The target is the molybdopterin synthase sulfur carrier subunit from Actinomycetes: MTTTDERTTGRAGEATTTVHVRAFAAARAALGWSERDLPTGSGVSVGDLLAGVLADAPDAVDVVARCSVLVDGVRADRSAPVPLGAVVDLLPPFAGG

The starting binder is a nanobody (VHH) of 123 residues: QVQLQESGGGLVQPGGSLRLSCAASGFKILASDMNWVRQAPGEGREWVSSIRPFSDTTYYADSVKGRFTIARDNVKNTLYLLMDSLKSDDTAVYYCARLKNPLRPGERPYESWGQGTQVTVSS

A model of the two together, with the target as the first chain:
């Protein structure tokens, strides 16, 4: 079941903080950094966060799309919420080549 | 450059169906917060539906819930709005739009818009 208007309500002028993002292996290479703080409002999902990570690195979309994501050390799906002040890890799949 | 091109509008009888398309270039719709917004004659713009980046999470305005379906095709880089059970109140120009950055409060909600496609529902 699809919820109505939830995301627009969750974004209206809310208090912000940073989410600390760490990028590993191929994600680090594609993004050009190993860690970064992103100003993030409430109501942000993992997928939203990945879009924010890619705002100035559009060529990294395919690498980031394949990453596993940990939120405060726990694996999270793209629909999962990202709490304010969370630490997010981008872990690309390990492939033999 | 970023471009959005809507198509698929037309004249349809009440109860009919249409599928709108929005071809995107210059960015990947998978990684974007994509939306449909409509504007009826003499009215402001009304948000219709959204699909979140990197997930199948979708949202709908109450006025279209159960009748409209947003979808994307990441291979064709194209956003769709499947409209069923159309009513005269659905008559509007329909725009696809990309949210500027959902992580940065205070920024304008939409950074990119298409030219729109007209949907007219009349008997």
């Amino acid at each position: 079941m699809t919820t109505t208007d939830e995301r627009t309500t969750g974004r209206a002028g809310e208090a912000t903080t940073t989410v600390h993002v760490r990028a590993f292996a191929a994600a680090r290479a594609a993004l050009g950094w190993s860690e970064r703080d992103l100003p993030t409002g409430s109501g942000v999902s993992v997928g939203d966060l990945l879009a924010g990570v890619l705002a100035d690195a559009p060529d990294a979309v395919d690498v980031v799309a394949r990453c596993s994501v940990l939120v405060d050390g726990v694996r999270a799906d793209r629909s999962a919420p990202v709490p304010l002040g969370a630490v997010v890890d981008l872990l690309p799949p390990f492939a033999g080549g | 450059q970023v471009q959005l091109q809507e198509s698929g509008g037309g004249l349809v009888q009440p109860g009919g169906s249409l599928r709108l398309s929005c071809a995107a270039s210059g960015f990947k719709i998978l990684a974007s917060d994509m939306n449909w917004v409509r504007q009826a004659p003499g009215e402001g713009r009304e948000w219709v539906s959204s699909i979140r980046p990197f997930s199948d999470t979708t949202y709908y305005a109450d006025s279209v819930k159960g009748r409209f379906t947003i979808a994307r095709d990441n291979v064709k880089n194209t956003l769709y709005l499947l409209m069923d059970s159309l009513k005269s109140d659905d008559t509007a120009v329909y725009y696809c739009a990309r949210l500027k950055n959902p992580l940065r409060p205070g920024e304008r909600p939409y950074e990119s818009w298409g030219q729109g496609t007209q949907v007219t529902v009349s008997s």

The site centres on helical parts of the target, around G47 to L54 and V61 to A65, where hydrophobic side chains lie among charged ones. The binder's CDR2 sets F54 against this surface and pairs R52 with target D48. In CDR1, K28 pairs with target D62 and D33 with target R7, while L103 of CDR3 rests against target V44 and its neighbours.

All structures and binding effects described here are predicted, not measured. Numbering is sequential along each chain, with no antibody scheme, and residues belong to the binder unless marked as the target's. Each round starts from the parent, the best design so far.

## Round 1: D33G/N101L

Does predicted binding go down after D33G/N101L?

Yes, it goes down sharply, and the parent stays. D33 in CDR1 forms a salt bridge with target R7, while N101 in CDR3 only grazes target G52 and A55. The variant cannot be placed reliably on the target. Glycine gives up the charge and may loosen the loop, but its effect cannot be separated from that of the leucine.

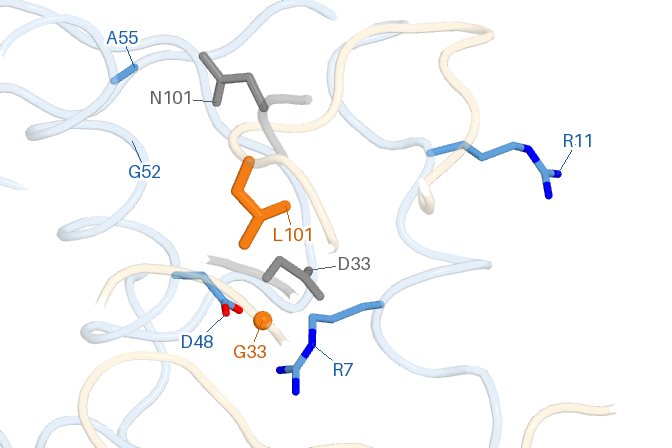
D33G/N101L is shown with target R7, R11, D48, G52 and A55, with old side chains in gray, new ones in orange and target residues in blue. Only one of the repeated predictions is pictured each time, with dashes for its possible hydrogen bonds; the text goes by what most predictions agree on, which may be fewer bonds.

## Round 2: D33Y/L103N

Does D33Y/L103N push the modelled affinity up or down?

Down, so neither change is kept. Y33 trades the salt bridge to target R7 for a faint touch on target D48. L103 lies against target T40, V44, D48, L49 and G52, whereas N103 hydrogen-bonds to the backbone of target P39 and G41. The binder shifts, and K28 loses its bridge to target D62. The new hydrogen bonds apparently do not repay the lost packing and charge pairs.

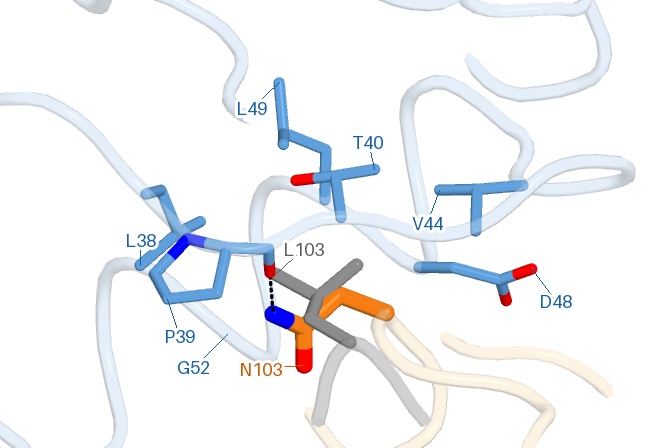
L103N is shown with target P39, T40, V44, D48, L49 and G52.

## Round 3: A31W/P53M

Is the A31W/P53M version expected to be a better binder than the parent?

No, it is predicted to be far poorer and is dropped. In the parent, A31 of CDR1 touches target V61, and P53 of CDR2 fits against target G47, D48 and A51. No dependable pose emerges for the variant. Both replacements are larger, so either may crowd a close fit.

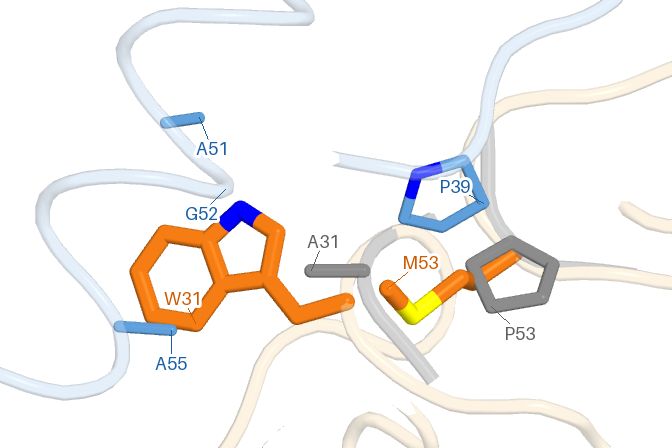
A31W/P53M is shown with target P39, A51, G52 and A55, the old binder laid onto the new pose.

## Round 4: P102V

Does the P102V variant show enhanced computed affinity over the parent?

No, it is greatly diminished, and the parent stands. P102 in CDR3 only brushes target D48, yet with valine the binder's position becomes uncertain. So faint a contact does not explain the loss. Proline restricts the backbone and may help shape the loop in this particular parent.

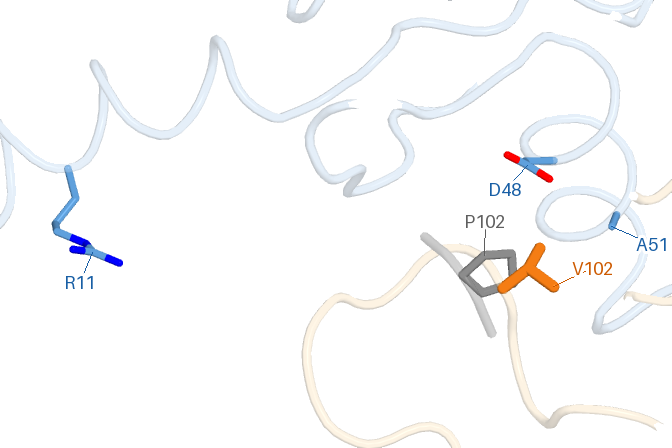
P102V is shown with target R11, D48 and A51.

## Round 5: F54M/T57H

Does F54M/T57H undermine what the parent already does well?

Yes, it weakens predicted binding, and the pair is set aside. F54 sits against target G47, L50, L54, A65 and R78. In a shifted pose, M54 keeps most of that packing, reaches target V64 and makes a backbone hydrogen bond to target R78. Position 57, also in CDR2, skims target S79 before and after. These contacts offer no clear reason for the decline.

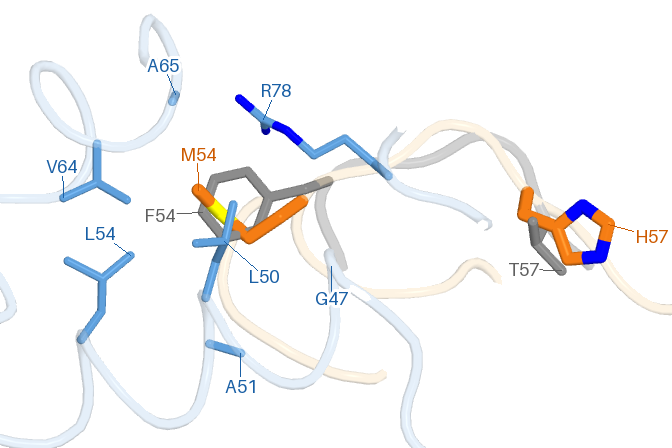
F54M/T57H is shown with target G47, L50, L54, V64, A65 and R78.

## Round 6: K28R

Does K28R tend to improve or spoil binding?

It improves predicted binding, and this design becomes the parent. Like lysine, R28 lies against target V61 and forms a salt bridge with target D62, though the pose shifts. Since the partners are the same, the gain may come from geometry: arginine reaches further and can offer a carboxylate paired hydrogen bonds.

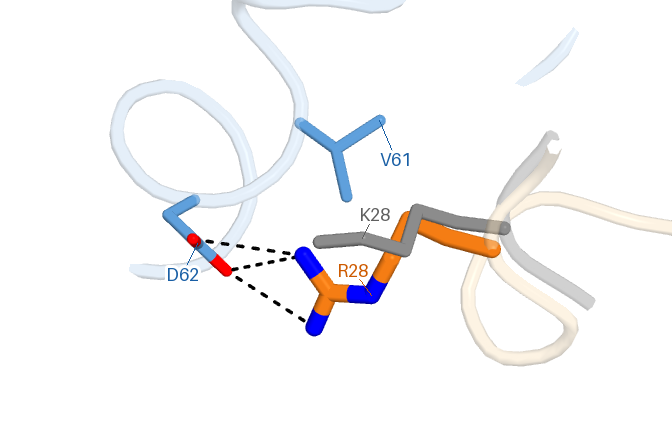
K28R is shown with target V61 and D62.

## Round 7: F54I/Y59V

After F54I/Y59V, does modelled binding fall?

Yes, it falls steeply, and both changes are discarded. I54 keeps most of phenylalanine's partners but no longer reaches target L54. Position 59 in CDR2 has no stable contact in this parent or the variant. Elsewhere, L30 gains target V61 and P53 loses target G47. Short, branched isoleucine may fill the hydrophobic patch poorly, although Y59V could also contribute.

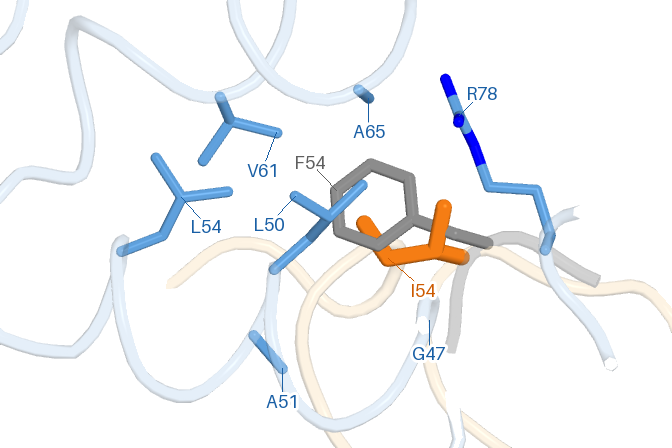
F54I is shown with target G47, L50, L54, A65 and R78.

## Round 8: R52L/P105D

Which way does R52L/P105D move the predicted affinity?

Far down, so the parent remains. R52 forms a salt bridge with target D48, while P105 in CDR3 has no lasting contact at this stage. The variant has no trustworthy pose. Leucine cannot pair with an acid, which is a plausible cause, but replacing the proline may also disturb CDR3.

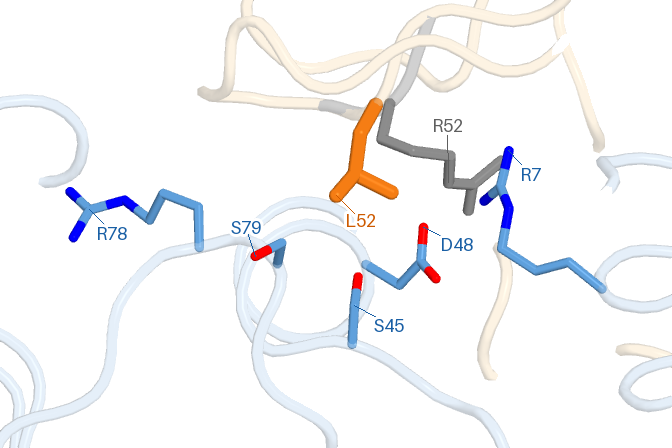
R52L is shown with target R7, S45, D48, R78 and S79.

## Round 9: A31V/F54W

Does A31V/F54W make a better binder than the parent?

No, the prediction is for a much poorer one, and it is not kept. A31 touches target V61, and F54 occupies the patch around target L50, L54 and A65. With both enlarged, the binder finds no convincing placement. Crowding is a reasonable guess, though it could arise at either position.

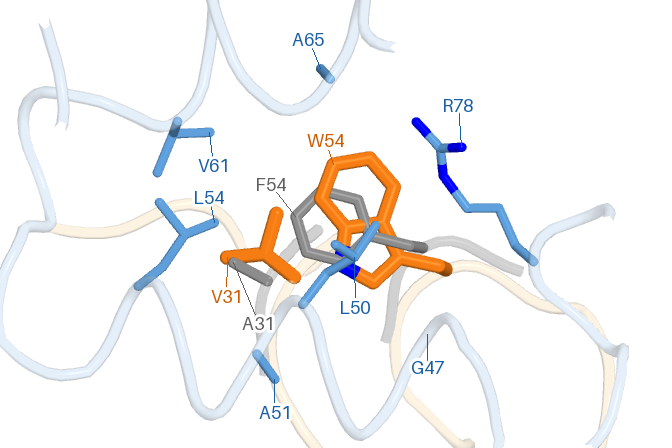
A31V/F54W is shown with target L50, L54, V61, A65 and R78.

## Round 10: P53N

Is affinity expected to be enhanced by P53N?

No, it is expected to be much diminished, so proline stays. P53 nestles against target G47, D48 and A51, and asparagine leaves the complex without a reliable pose. This single change suggests that proline's compact ring or fixed backbone matters here, which also fits round 3.

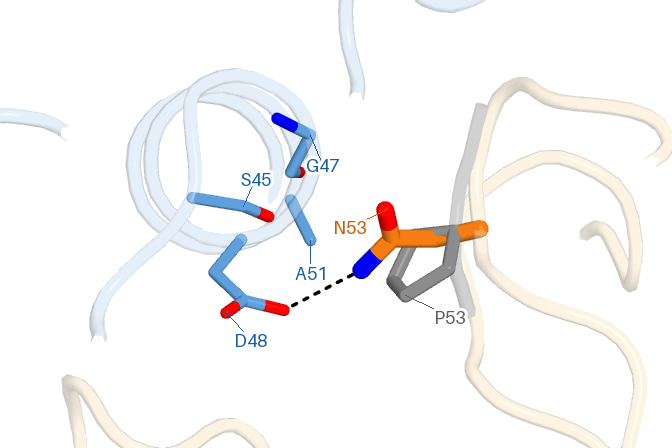
P53N is shown with target S45, G47, D48 and A51.

## Round 11: R28Y/S55Q

Does R28Y/S55Q undermine the parent's modelled hold on the target?

Yes, severely, and the parent is retained. R28 engages target V61 and D62, while S55 in CDR2 rests on target R78. The variant's placement is too uncertain to assign contacts. Tyrosine cannot supply the salt bridge and glutamine needs more room than serine, so either could be responsible.

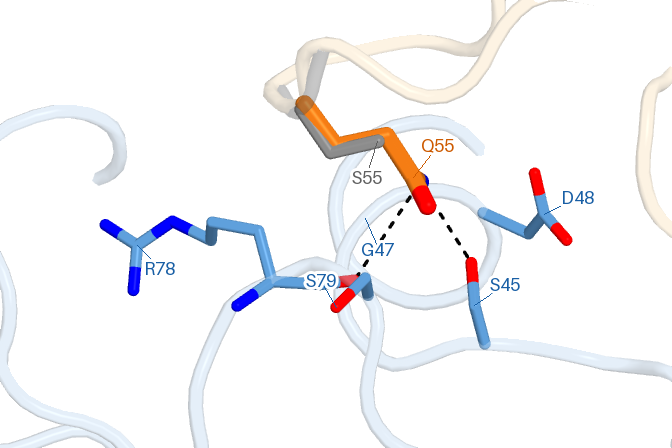
S55Q is shown with target S45, G47, D48, R78 and S79.

## Round 12: F54M/L99V

Is F54M/L99V likely to improve binding or spoil it?

It is predicted to improve it, and both changes pass into the new parent. M54 again packs against target G47, L50, L54 and A65, adding target V64 and a backbone hydrogen bond to target R78. P53 loses its contact with target G47. Position 99 in CDR3 has no steady target partner as either residue.

Flexible methionine appears to fit the patch, but it makes the same contacts in round 5, where the design fares worse. The difference may lie in an indirect effect of V99, the absence of H57 or the presence of R28.

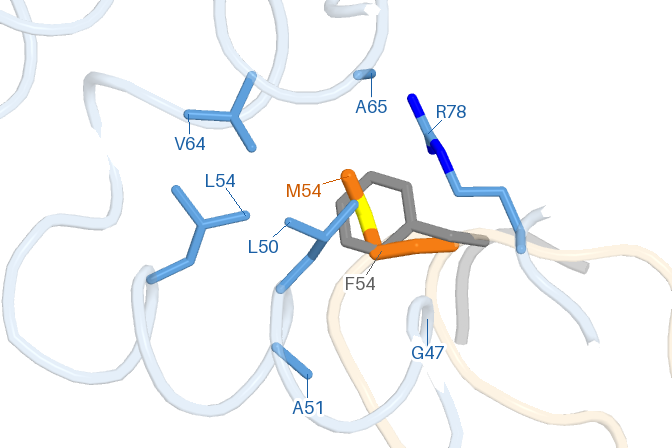
F54M is shown with target G47, L50, L54, V64, A65 and R78.

## Round 13: S55I/L103F

Does computed binding drop with S55I/L103F?

Yes, it drops a long way, and neither change survives. I55 touches target S79 as well as serine's partner, target R78. F103 still packs around target V44 and L49, but lacks the backbone hydrogen bond that L103 makes with target G41 in this parent. M54 also loses its bond to target R78. The extra bulk may hold the backbones away from their partners.

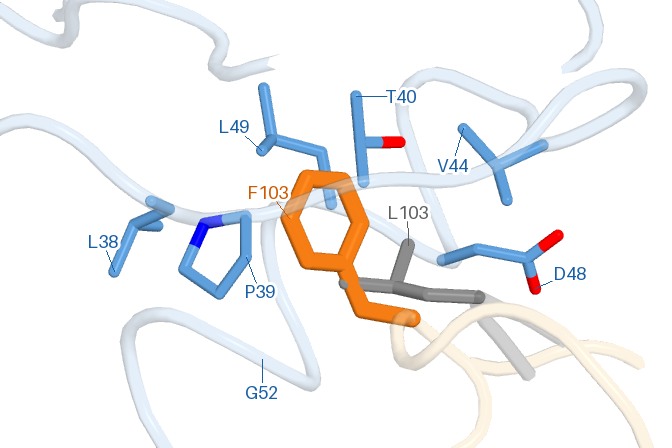
L103F is shown with target L38, T40, V44, D48, L49 and G52.

## Round 14: D33E/P102V

Does D33E/P102V send the expected affinity up or down?

Up, and the pair is carried forward. Neither D33 in this parent nor E33 holds a steady target contact. P102 lies against target D48 and A51, and V102 keeps only the former. As the pose shifts, P105 gains packing on target E14 and T16, A31 eases off target V61, and R108 in CDR3 approaches the like-charged target R11.

The benefit may come from this reseating of CDR3. Since P102V alone fares very badly in round 4, valine seems to depend on E33 or on the changes inherited since then.

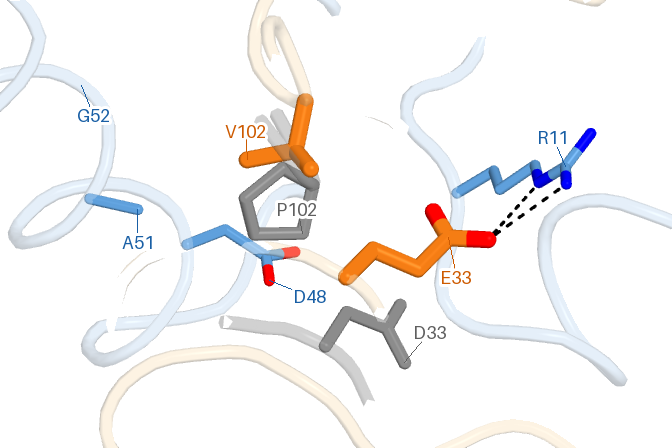
D33E/P102V is shown with target R11, D48, A51 and G52.

## Round 15: A31G/R52K

Is the A31G/R52K version a better binder than its parent?

No, it is modelled as far poorer and is rejected. Position 31 touches the target only lightly either way. K52 keeps the salt bridge to target D48 and avoids arginine's closeness to target R11. However, the binder shifts, P105 leaves target E14 and T16, and E33 comes near the like-charged target D48. Keeping the charge does not ensure the same pose, though a more flexible G31 may share the blame.

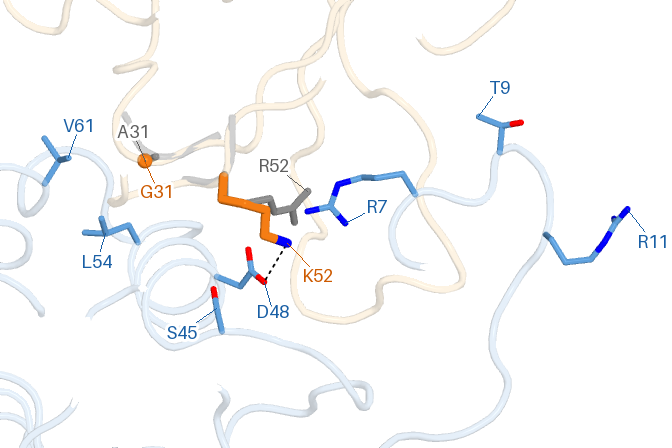
A31G/R52K is shown with target R11, D48, L54 and V61.

## Round 16: M54E

Does M54E enhance the predicted affinity?

No, it diminishes it greatly, and methionine stays. M54 lies among target G47, L50, A51, L54, V64 and A65, and the glutamate variant yields no credible pose. Burying a charge on this nonpolar surface would mean shedding water with little in return, which probably explains the result.

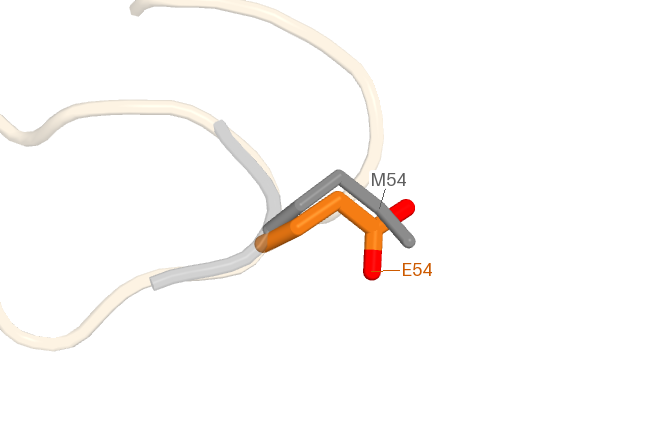
M54E is shown with the old binder laid onto the new pose and no target residue near enough to be drawn.

## Round 17: R52S/P105D

Does R52S/P105D undercut what the parent achieves?

Yes, computed binding is weaker, and the parent stands. S52 has no stable contact, so the bridge to target D48 is gone. D105 keeps target G41 but exchanges packing on target E14 and T16 for hydrogen bonds to target S42. The pose shifts, and R108 parts from target R11. The new bonds and reduced like-charge crowding seem insufficient to cover the losses.

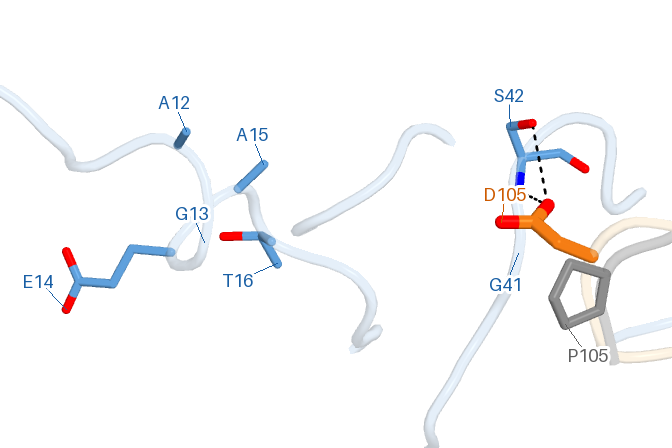
P105D is shown with target E14, T16, G41 and S42.

## Round 18: S55H/L103F

Does S55H/L103F tend to help or spoil binding?

It spoils predicted binding badly and is not adopted. H55 adds target S79 to the contact with target R78. F103 spreads onto target P39, T40 and L49 but loses the backbone bond to target G41. Also lost are M54's bond to target R78 and the packing of P105 on target T16 and R108 on target R11. As in round 13, larger residues seem to disrupt the fit, with neither change tested alone.

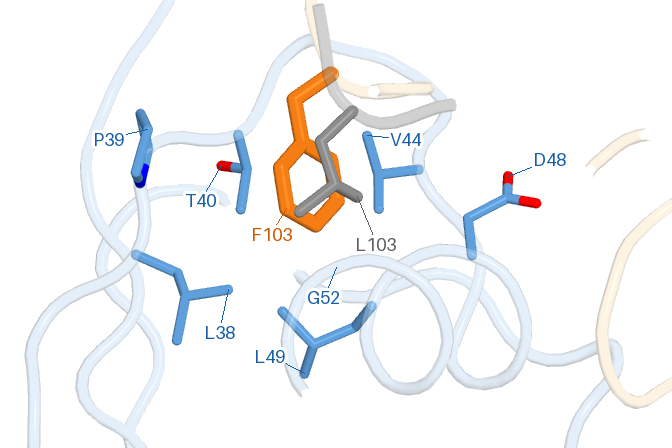
L103F is shown with target P39, T40, V44, D48, L49 and G52.

## What the predictions favor

The best design overall comes from round 14. It carries K28R/D33E/F54M/L99V/P102V and is predicted to bind far better than the starting nanobody.

Its sequence is: QVQLQESGGGLVQPGGSLRLSCAASGFRILASEMNWVRQAPGEGREWVSSIRPMSDTTYYADSVKGRFTIARDNVKNTLYLLMDSLKSDDTAVYYCARVKNVLRPGERPYESWGQGTQVTVSS

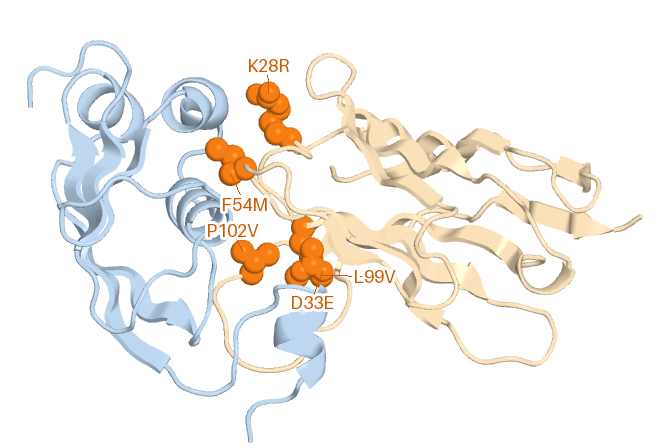
The whole final complex is shown with the target in pale blue, the binder in pale orange and side chains that differ from the start as orange spheres.

The predictions favor a hydrophobic centre flanked by salt bridges. Position 54 suits a nonpolar side chain long enough to reach target L54, with methionine in the best design and proline beside it at 53. Arginine is preferred at 28, facing target D62, and every design that replaces R52, facing target D48, fares worse.

In CDR3, L103 combines packing with a backbone bond to target G41, and P105 extends the interface to target E14 and T16. E33, V99 and V102 are supported only in combination with other changes, as is M54.

The predictions argue against glutamate at 54 and against replacing P53. Less directly, because the evidence comes from paired changes, they also discourage isoleucine or tryptophan at 54, added bulk at 31, 55 and 103, and giving up either salt bridge to the target's aspartates.